Tuning a minibinder against a bacterial PadR protein

The target was a bacterial protein containing a PadR transcription regulator N-terminal domain, with this sequence: MELDKNLIGGSTRLLLLALLSESDRYGYDIIRTLAERSQNVFAFKEGTLYPVLHKLEAEGCIRSYEKVVDGRRRRYYSITEQGKKQLIEERQQWTTFSTAVAHILNGPAFA

The starting design was a 76-residue minibinder: SLLMEKMEEVIKEILEQIPDPKDAFFSADNAFNVEIDEGMEKGEIKKSEEKELRKEFRKLFLELLREHIRRKRAAQ

Modelled complex:
């Protein structure tokens, strides 16, 4: 099931920061991991993914470096300390948002 | 080719979101490298083909960049 692009766009930064907080990753690994863990709900295209990575790097939330793997140069991405701080903030915003939505849809979570 | 058709779509999306041409190329080149790696892993691309495919990719990027700049100027 593919989500609406407006919903996906709101979570892309959060998901990228979360994955990179676990380990440094090559771009192919990012795409594959998002698809696998979400059962293809988040099947990002390179044209969507790389502009977000570019912006995160320009903001200082991630950095990149090259690594030679099997005789080929691969660009790995690594979260910075500023990125970890940003991840905490975006997680909090998501929690606030998702809780507010749930309250409207289902009412307060009290018995 | 299927790779170049896919790269055309990727480059167009990148050019819409990254204003600086050097930064746009950097992102597109990274995406192209991923496609080459995936193609080699699946046995769809031979290592001997990479040099020519990269030449085609660079030509495609420049063509799409010129078209993008022309469209941007016409919209002003």

The site was mostly helical. Binder helix 1 and the loop after it ran along target E46, G47, P51 and H54. Helix 2 crossed the target tyrosines Y26, Y28 and Y50 and reached the strand arginines R72, R74 and R75, while helix 3 approached R72. The binder therefore faced an acidic spot, an aromatic middle and a basic edge. Every structure and binding effect described here came from computation, and none was measured. Each variant was made from, and compared with, the best design so far, called the reference.

1. E41I was predicted to impair binding severely. Binder E41, on helix 2, had only grazed target Y28, yet with isoleucine there the complex could not be modelled reliably. So light a contact did not explain so large a loss, and the starting design remained the reference.

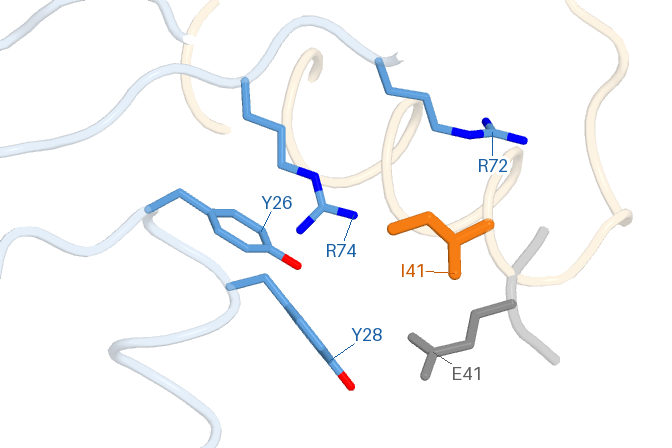
E41I is shown near target Y26, Y28, R72 and R74, with the old side chain gray, the new one orange and target residues blue. Throughout, dashed lines are the polar contacts of just the one model drawn; the text counts only contacts that most of the models share.

2. N30G with V34S raised predicted affinity and became the reference. On helix 2, N30 had rested against target Y50 and R75, and V34 against Y26 and Y28. Now the G30 backbone and S34 both hydrogen-bonded to Y50, and S34 also bonded to the Y28 backbone. Target R75 gained bonds to binder D29 and the F26 backbone, although binder K6 lost its salt bridge to target E46. Smaller side chains probably let the helix settle closer, but neither swap was tested alone.

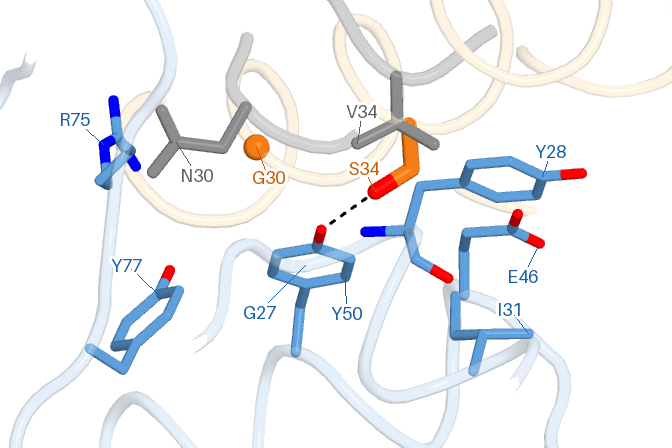
V34S and N30G are shown among target Y28, E46, Y50 and R75.

3. V10T, on helix 1, was predicted to be helpful and was carried forward. Valine had touched target E46 and G47; threonine kept only G47, while binder S34 picked up contact with E46. A polar group of similar size may have suited this acidic neighbourhood better, though no new hydrogen bond appeared.

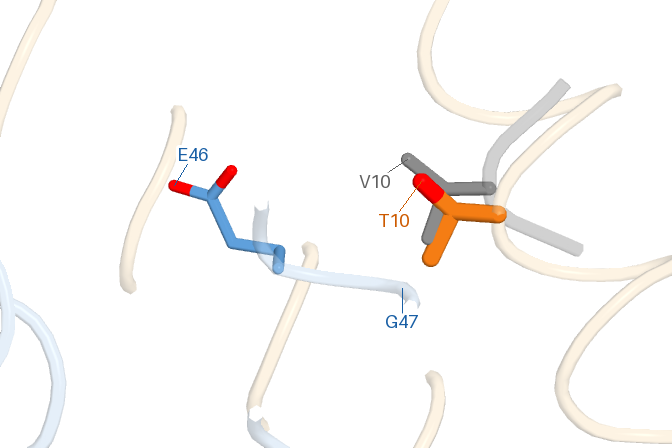
V10T is shown beside target E46 and G47.

4. F26R with S34D scored below the reference. R26 formed a salt bridge with target E57 but sat close to the like-charged R75, which lost its bonds to the binder's position 26 backbone and D29. D34 kept serine's hydrogen bonds while bringing a carboxylate near target E46. Either repulsion could have outweighed the new bridge.

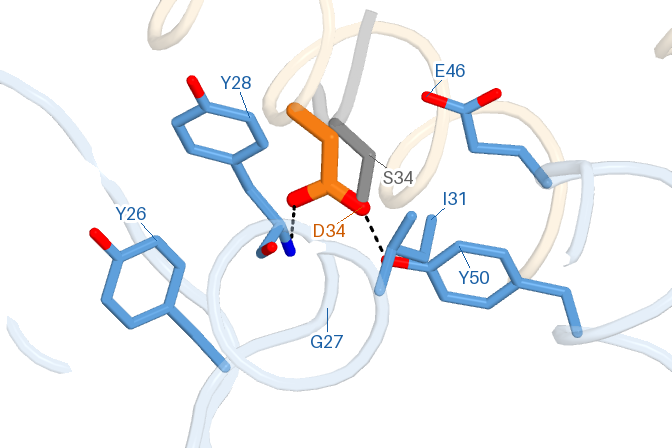
S34D is shown with target G27, Y28, E46 and Y50.

5. Q17M, F26T and A31W together were predicted to be very harmful, and no dependable pose emerged. In the reference, binder Q17 lay against target P51, F26 against R75, and A31 against E46 and Y50. Tryptophan may have been too large for alanine's place, although the other swaps could have shared the blame.

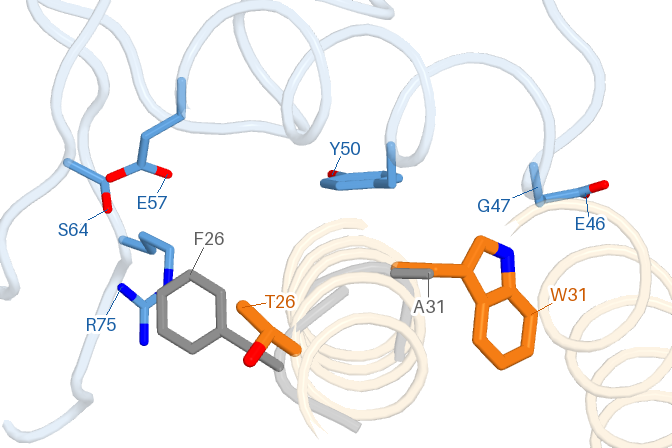
A31W and F26T are shown with target E46, Y50, E57 and R75.

6. With I18H and E35M, predicted affinity fell sharply. Binder loop residue 18 moved from target H54 to P51, and binder F26 lost its hold on target R75. M35 still touched target E46 and removed a like-charge pairing, but any relief was apparently too small to cover those losses.

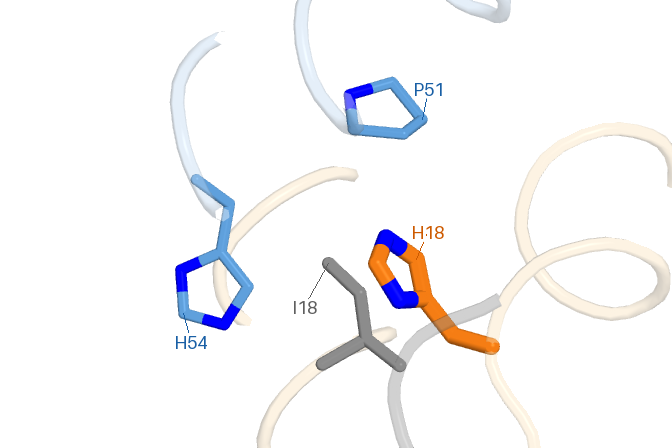
I18H is shown next to target P51 and H54.

7. Q17A plus I18S scored far below the reference. A17, at the end of helix 1, gave up target P51, while S18 left H54 and merely brushed P51. Binder F26 again parted from target R75. The shorter side chains probably removed packing that a new hydrogen bond from binder E13 to target T48 could not replace.

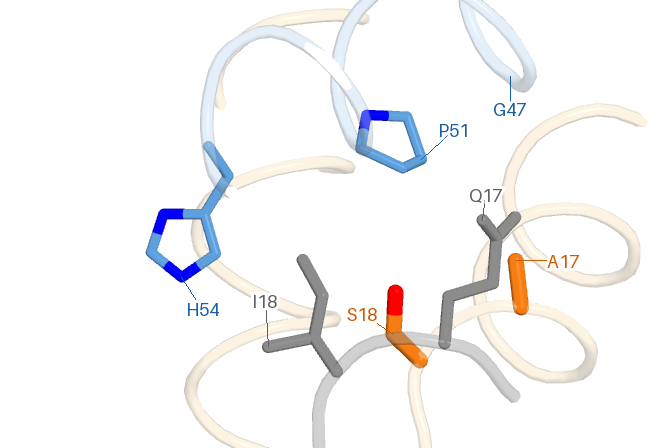
I18S and Q17A are shown with target G47, P51 and H54.

8. T10Y, G30F and M40Y were predicted to impair binding greatly. F30 traded glycine's backbone hydrogen bond to target Y50 for packing against L49, Y50, L53, Y77 and their neighbours. Binder Y10 hardly reached target E46, and Y40 stayed on R72. The whole binder shifted, with I14, Q17 and I18 leaving target P51 and H54, so the added bulk seemed to buy local packing at the expense of overall fit.

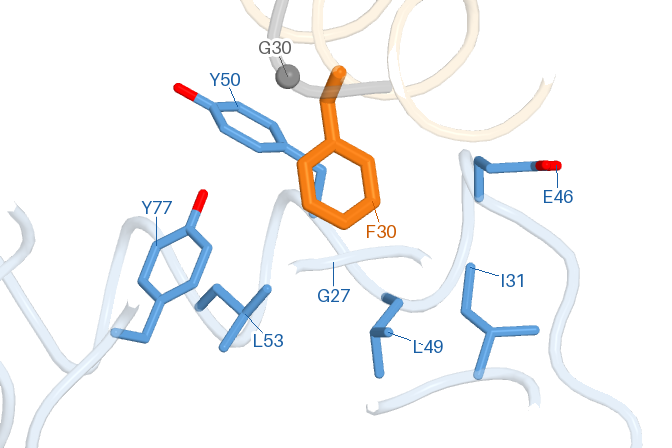
G30F is shown among target E46, L49, Y50, L53 and Y77.

9. I36K alone caused a steep fall in predicted affinity. This helix 2 isoleucine had only skimmed target R72, but the lysine variant could not be placed with confidence. Repulsion from the target's basic edge was a plausible cause, with no reliable structure to confirm it.

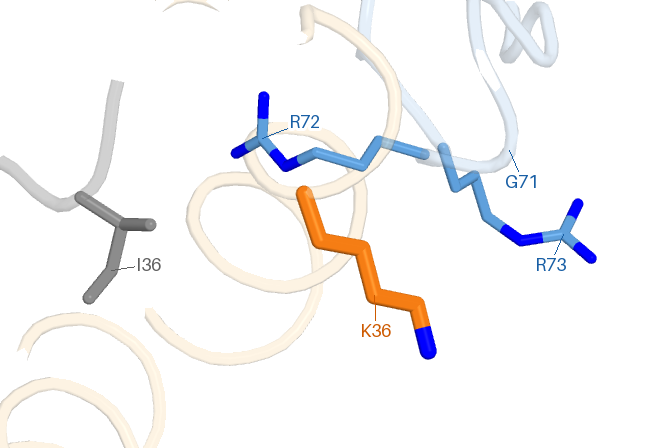
I36K is shown laid onto the reference pose, near target G71, R72 and R73.

10. D23L with E35N was predicted to be strongly harmful. L23, early in helix 2, still touched target H54, while N35 largely withdrew from E46. Binder K6 regained its salt bridge to E46, but I14 and I18 lost target P51 and H54. Those losses may have mattered more than removing the unfavourable charge at binder position 35.

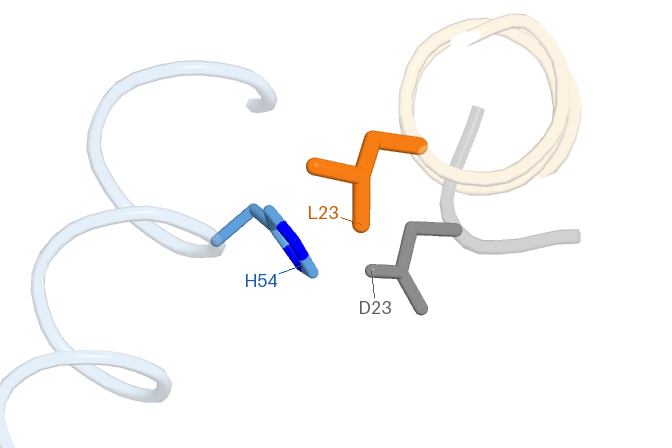
D23L is shown beside target H54.

11. The variant carrying D23H and M40W scored far below the reference. Both new rings kept the old partners, target H54 and R72 respectively. Elsewhere, binder I18 slid from H54 to P51, and the F26 backbone lost its hydrogen bond to target R75. The direct contacts explained little, which suggested a change in how the binder was seated.

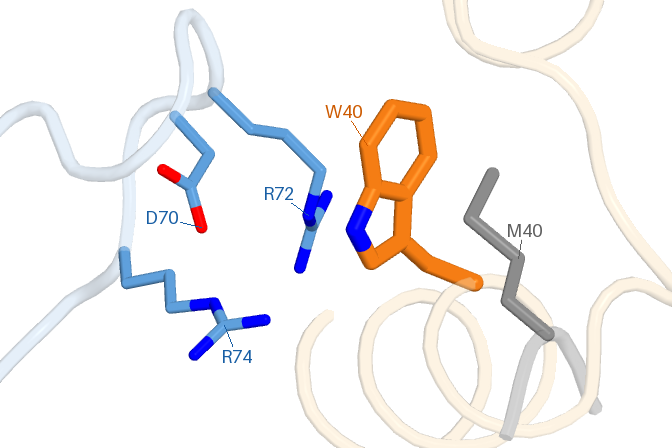
M40W is shown with target D70, R72 and R74.

12. Predicted affinity dropped heavily with I18V, F26N and E38V, and no convincing complex was found. The original residues had leaned on target H54, R75 and Y28 respectively. Since separate parts of the interface changed at once, the loss could not be assigned to one swap.

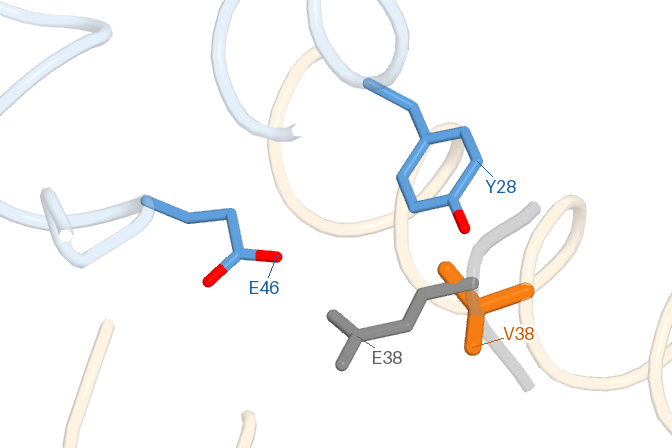
E38V is shown near target Y28 and E46.

13. I36H was predicted to be harmless but brought no gain, so it was not kept. Histidine, like isoleucine, made only glancing contact with target R72, and binder S34 switched a hydrogen bond from target Y50 to E46. Because histidine is mostly uncharged, its tolerance supported the idea that charge had been lysine's problem here.

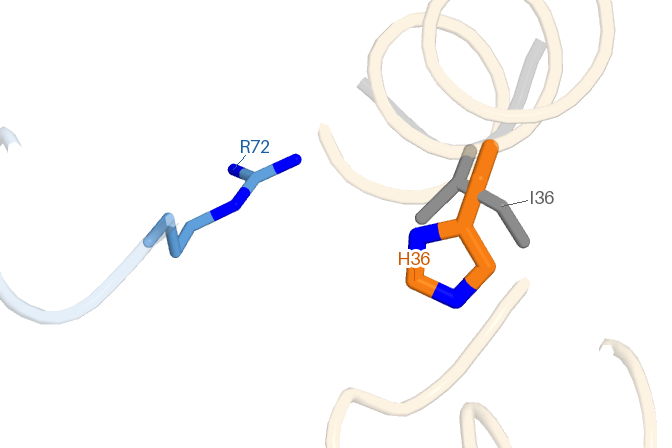
I36H is shown beside target R72.

14. S27I, on helix 2, was predicted to impair binding badly. Serine had lightly touched target Y50, H54 and R75, whereas isoleucine pressed against Y50, P51 and H54. Meanwhile binder T10, I14 and I18 lost target G47, P51 and H54. The branched side chain probably acted as a wedge, taking surface that helix 1 and the loop had used.

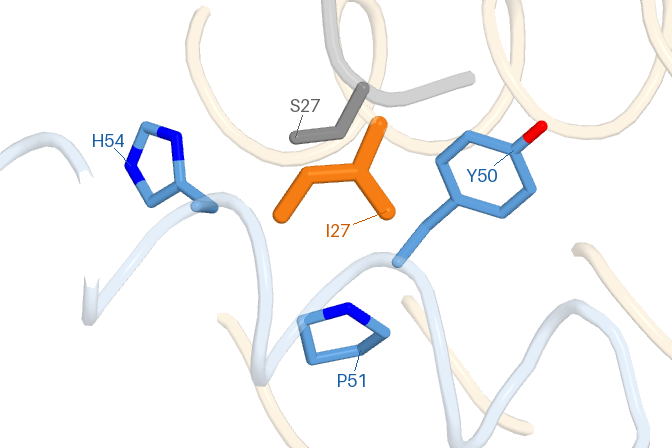
S27I is shown with target Y50, P51 and H54.

15. E38S combined with E41R scored far below the reference. In that reference, binder E41 hydrogen-bonded to target Y28 and formed a salt bridge with R32. Arginine lost both bonds and set a positive charge beside R32, while S38 kept contact with Y28. Charge reversal was the likelier cause, consistent with the earlier cost of replacing E41 alone.

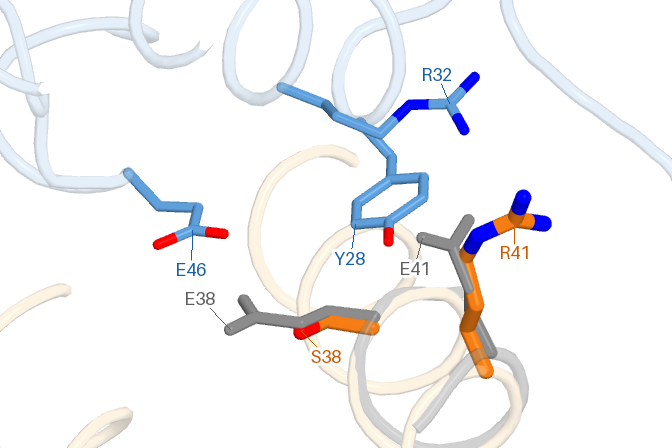
E41R and E38S are shown with target Y28, R32 and E46.

16. F32L, S34T and R54H were predicted to improve binding, and all three entered the reference. T34 kept the hydrogen bond to target Y50 and the packing against Y28 and E46, but lost the bond to the Y28 backbone. Binder T10 moved from target G47 to E46. Binder positions 32 and 54 had no lasting target contact before or after. Threonine's methyl group or changes within the binder might have helped; the contacts did not settle which.

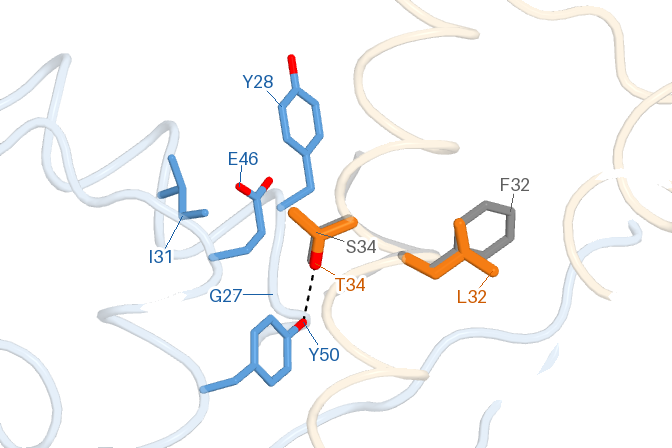
S34T and F32L are shown with target Y28, I31, E46 and Y50.

17. With D23N, G30D and E50S, predicted affinity fell a long way. N23 stayed on target H54, and D30 kept the backbone bond to Y50 while adding a hydrogen bond to Y77. However, binder F26 and D29 lost their bonds to target R75, and S50 on helix 3 gave up the salt bridge to R72. A looser grip on the arginines was a reasonable explanation.

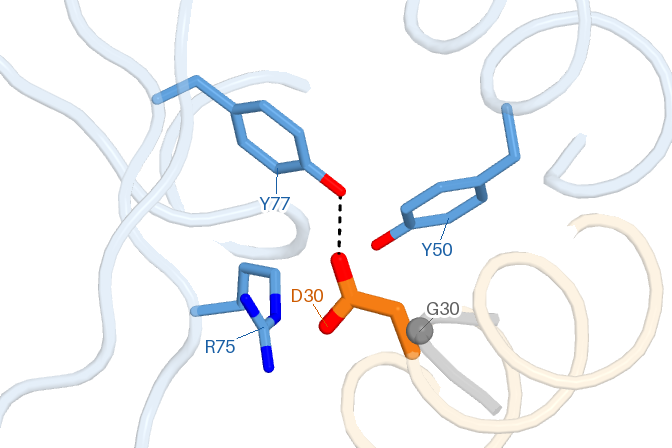
G30D is shown among target Y50, R75 and Y77.

18. I18A, D23G and F26Y were together predicted to be highly harmful. A18 lost target H54 and G23 scarcely reached it, while binder Y26 left target R75 for H54. Binder I14 and Q17 also came off target P51. The tyrosine may have moved into space vacated by the trimmed residues, disturbing both patches.

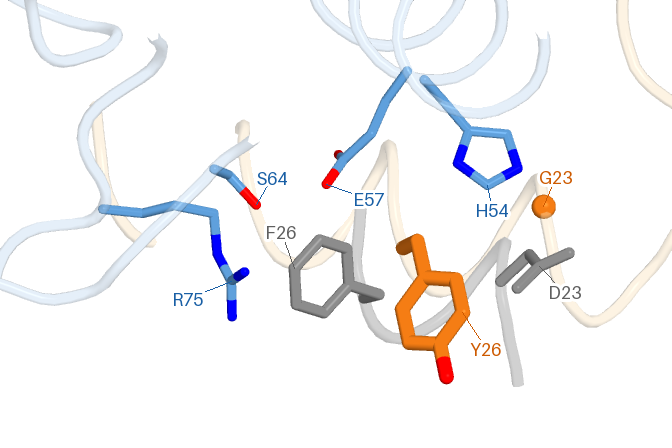
F26Y and D23G are shown with target H54, E57, S64 and R75.

19. M40E scored about level with the reference and was not adopted. Methionine's packing against target R72 became a salt bridge. The charge pair perhaps only repaid the lost packing and the cost of desolvation, especially as binder D37 and E50 already engaged that arginine.

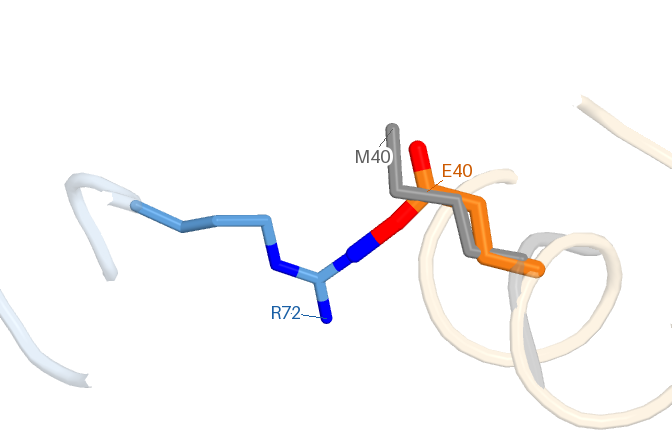
M40E is shown beside target R72.

The best design was variant 16, which carried V10T, N30G, F32L, V34T and R54H relative to the start. It was predicted to bind far better than the starting design, with a confidently modelled interface. Its sequence was: SLLMEKMEETIKEILEQIPDPKDAFFSADGALNTEIDEGMEKGEIKKSEEKELHKEFRKLFLELLREHIRRKRAAQ

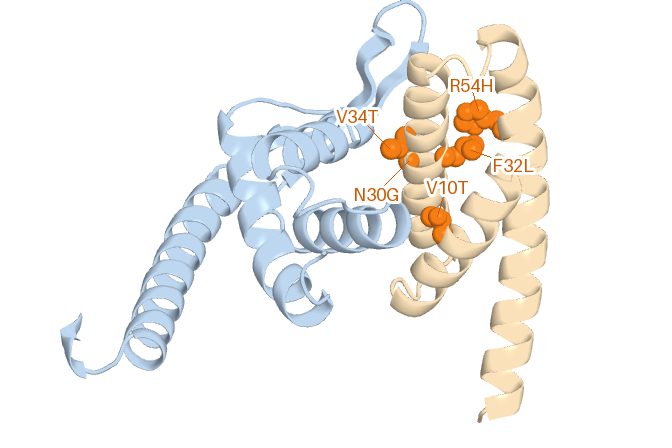
The whole final complex is shown with the target pale blue, the binder pale orange and the side chains that differ from the start as orange spheres.

The predictions favoured a binder with small side chains where helix 2 crossed target Y50: serine at 27, glycine at 30, alanine at 31, and serine or threonine at 34. The backbone at 30 and the hydroxyl residue at 34 supplied hydrogen bonds to that tyrosine. On helix 1, threonine was preferred to valine at 10. Binder I14, Q17, I18 and D23 covered target P51 and H54, and variants that gave up this packing fared poorly.

Around that centre, the predictions favoured acids facing the target's arginines: binder D29 with R75, D37 with R72 and R74, E41 with R32, and E50 with R72. Binder F26 also held R75 through packing and a backbone bond. Position 40 accepted methionine or glutamate, and 36 isoleucine or histidine.

The clearest things to avoid were a bulky branched residue at binder position 27, lysine at 36 and loss of glutamate at 41. Large rings at 30 or 31 and aspartate at 30 or 34 also looked unfavourable, though they appeared only alongside other swaps. The same caveat applied to removing binder E35 or E38, which never paid despite their nearness to target E46. New contacts were repeatedly predicted to be a poor trade when they came with a loss of grip on target P51, H54 or R75.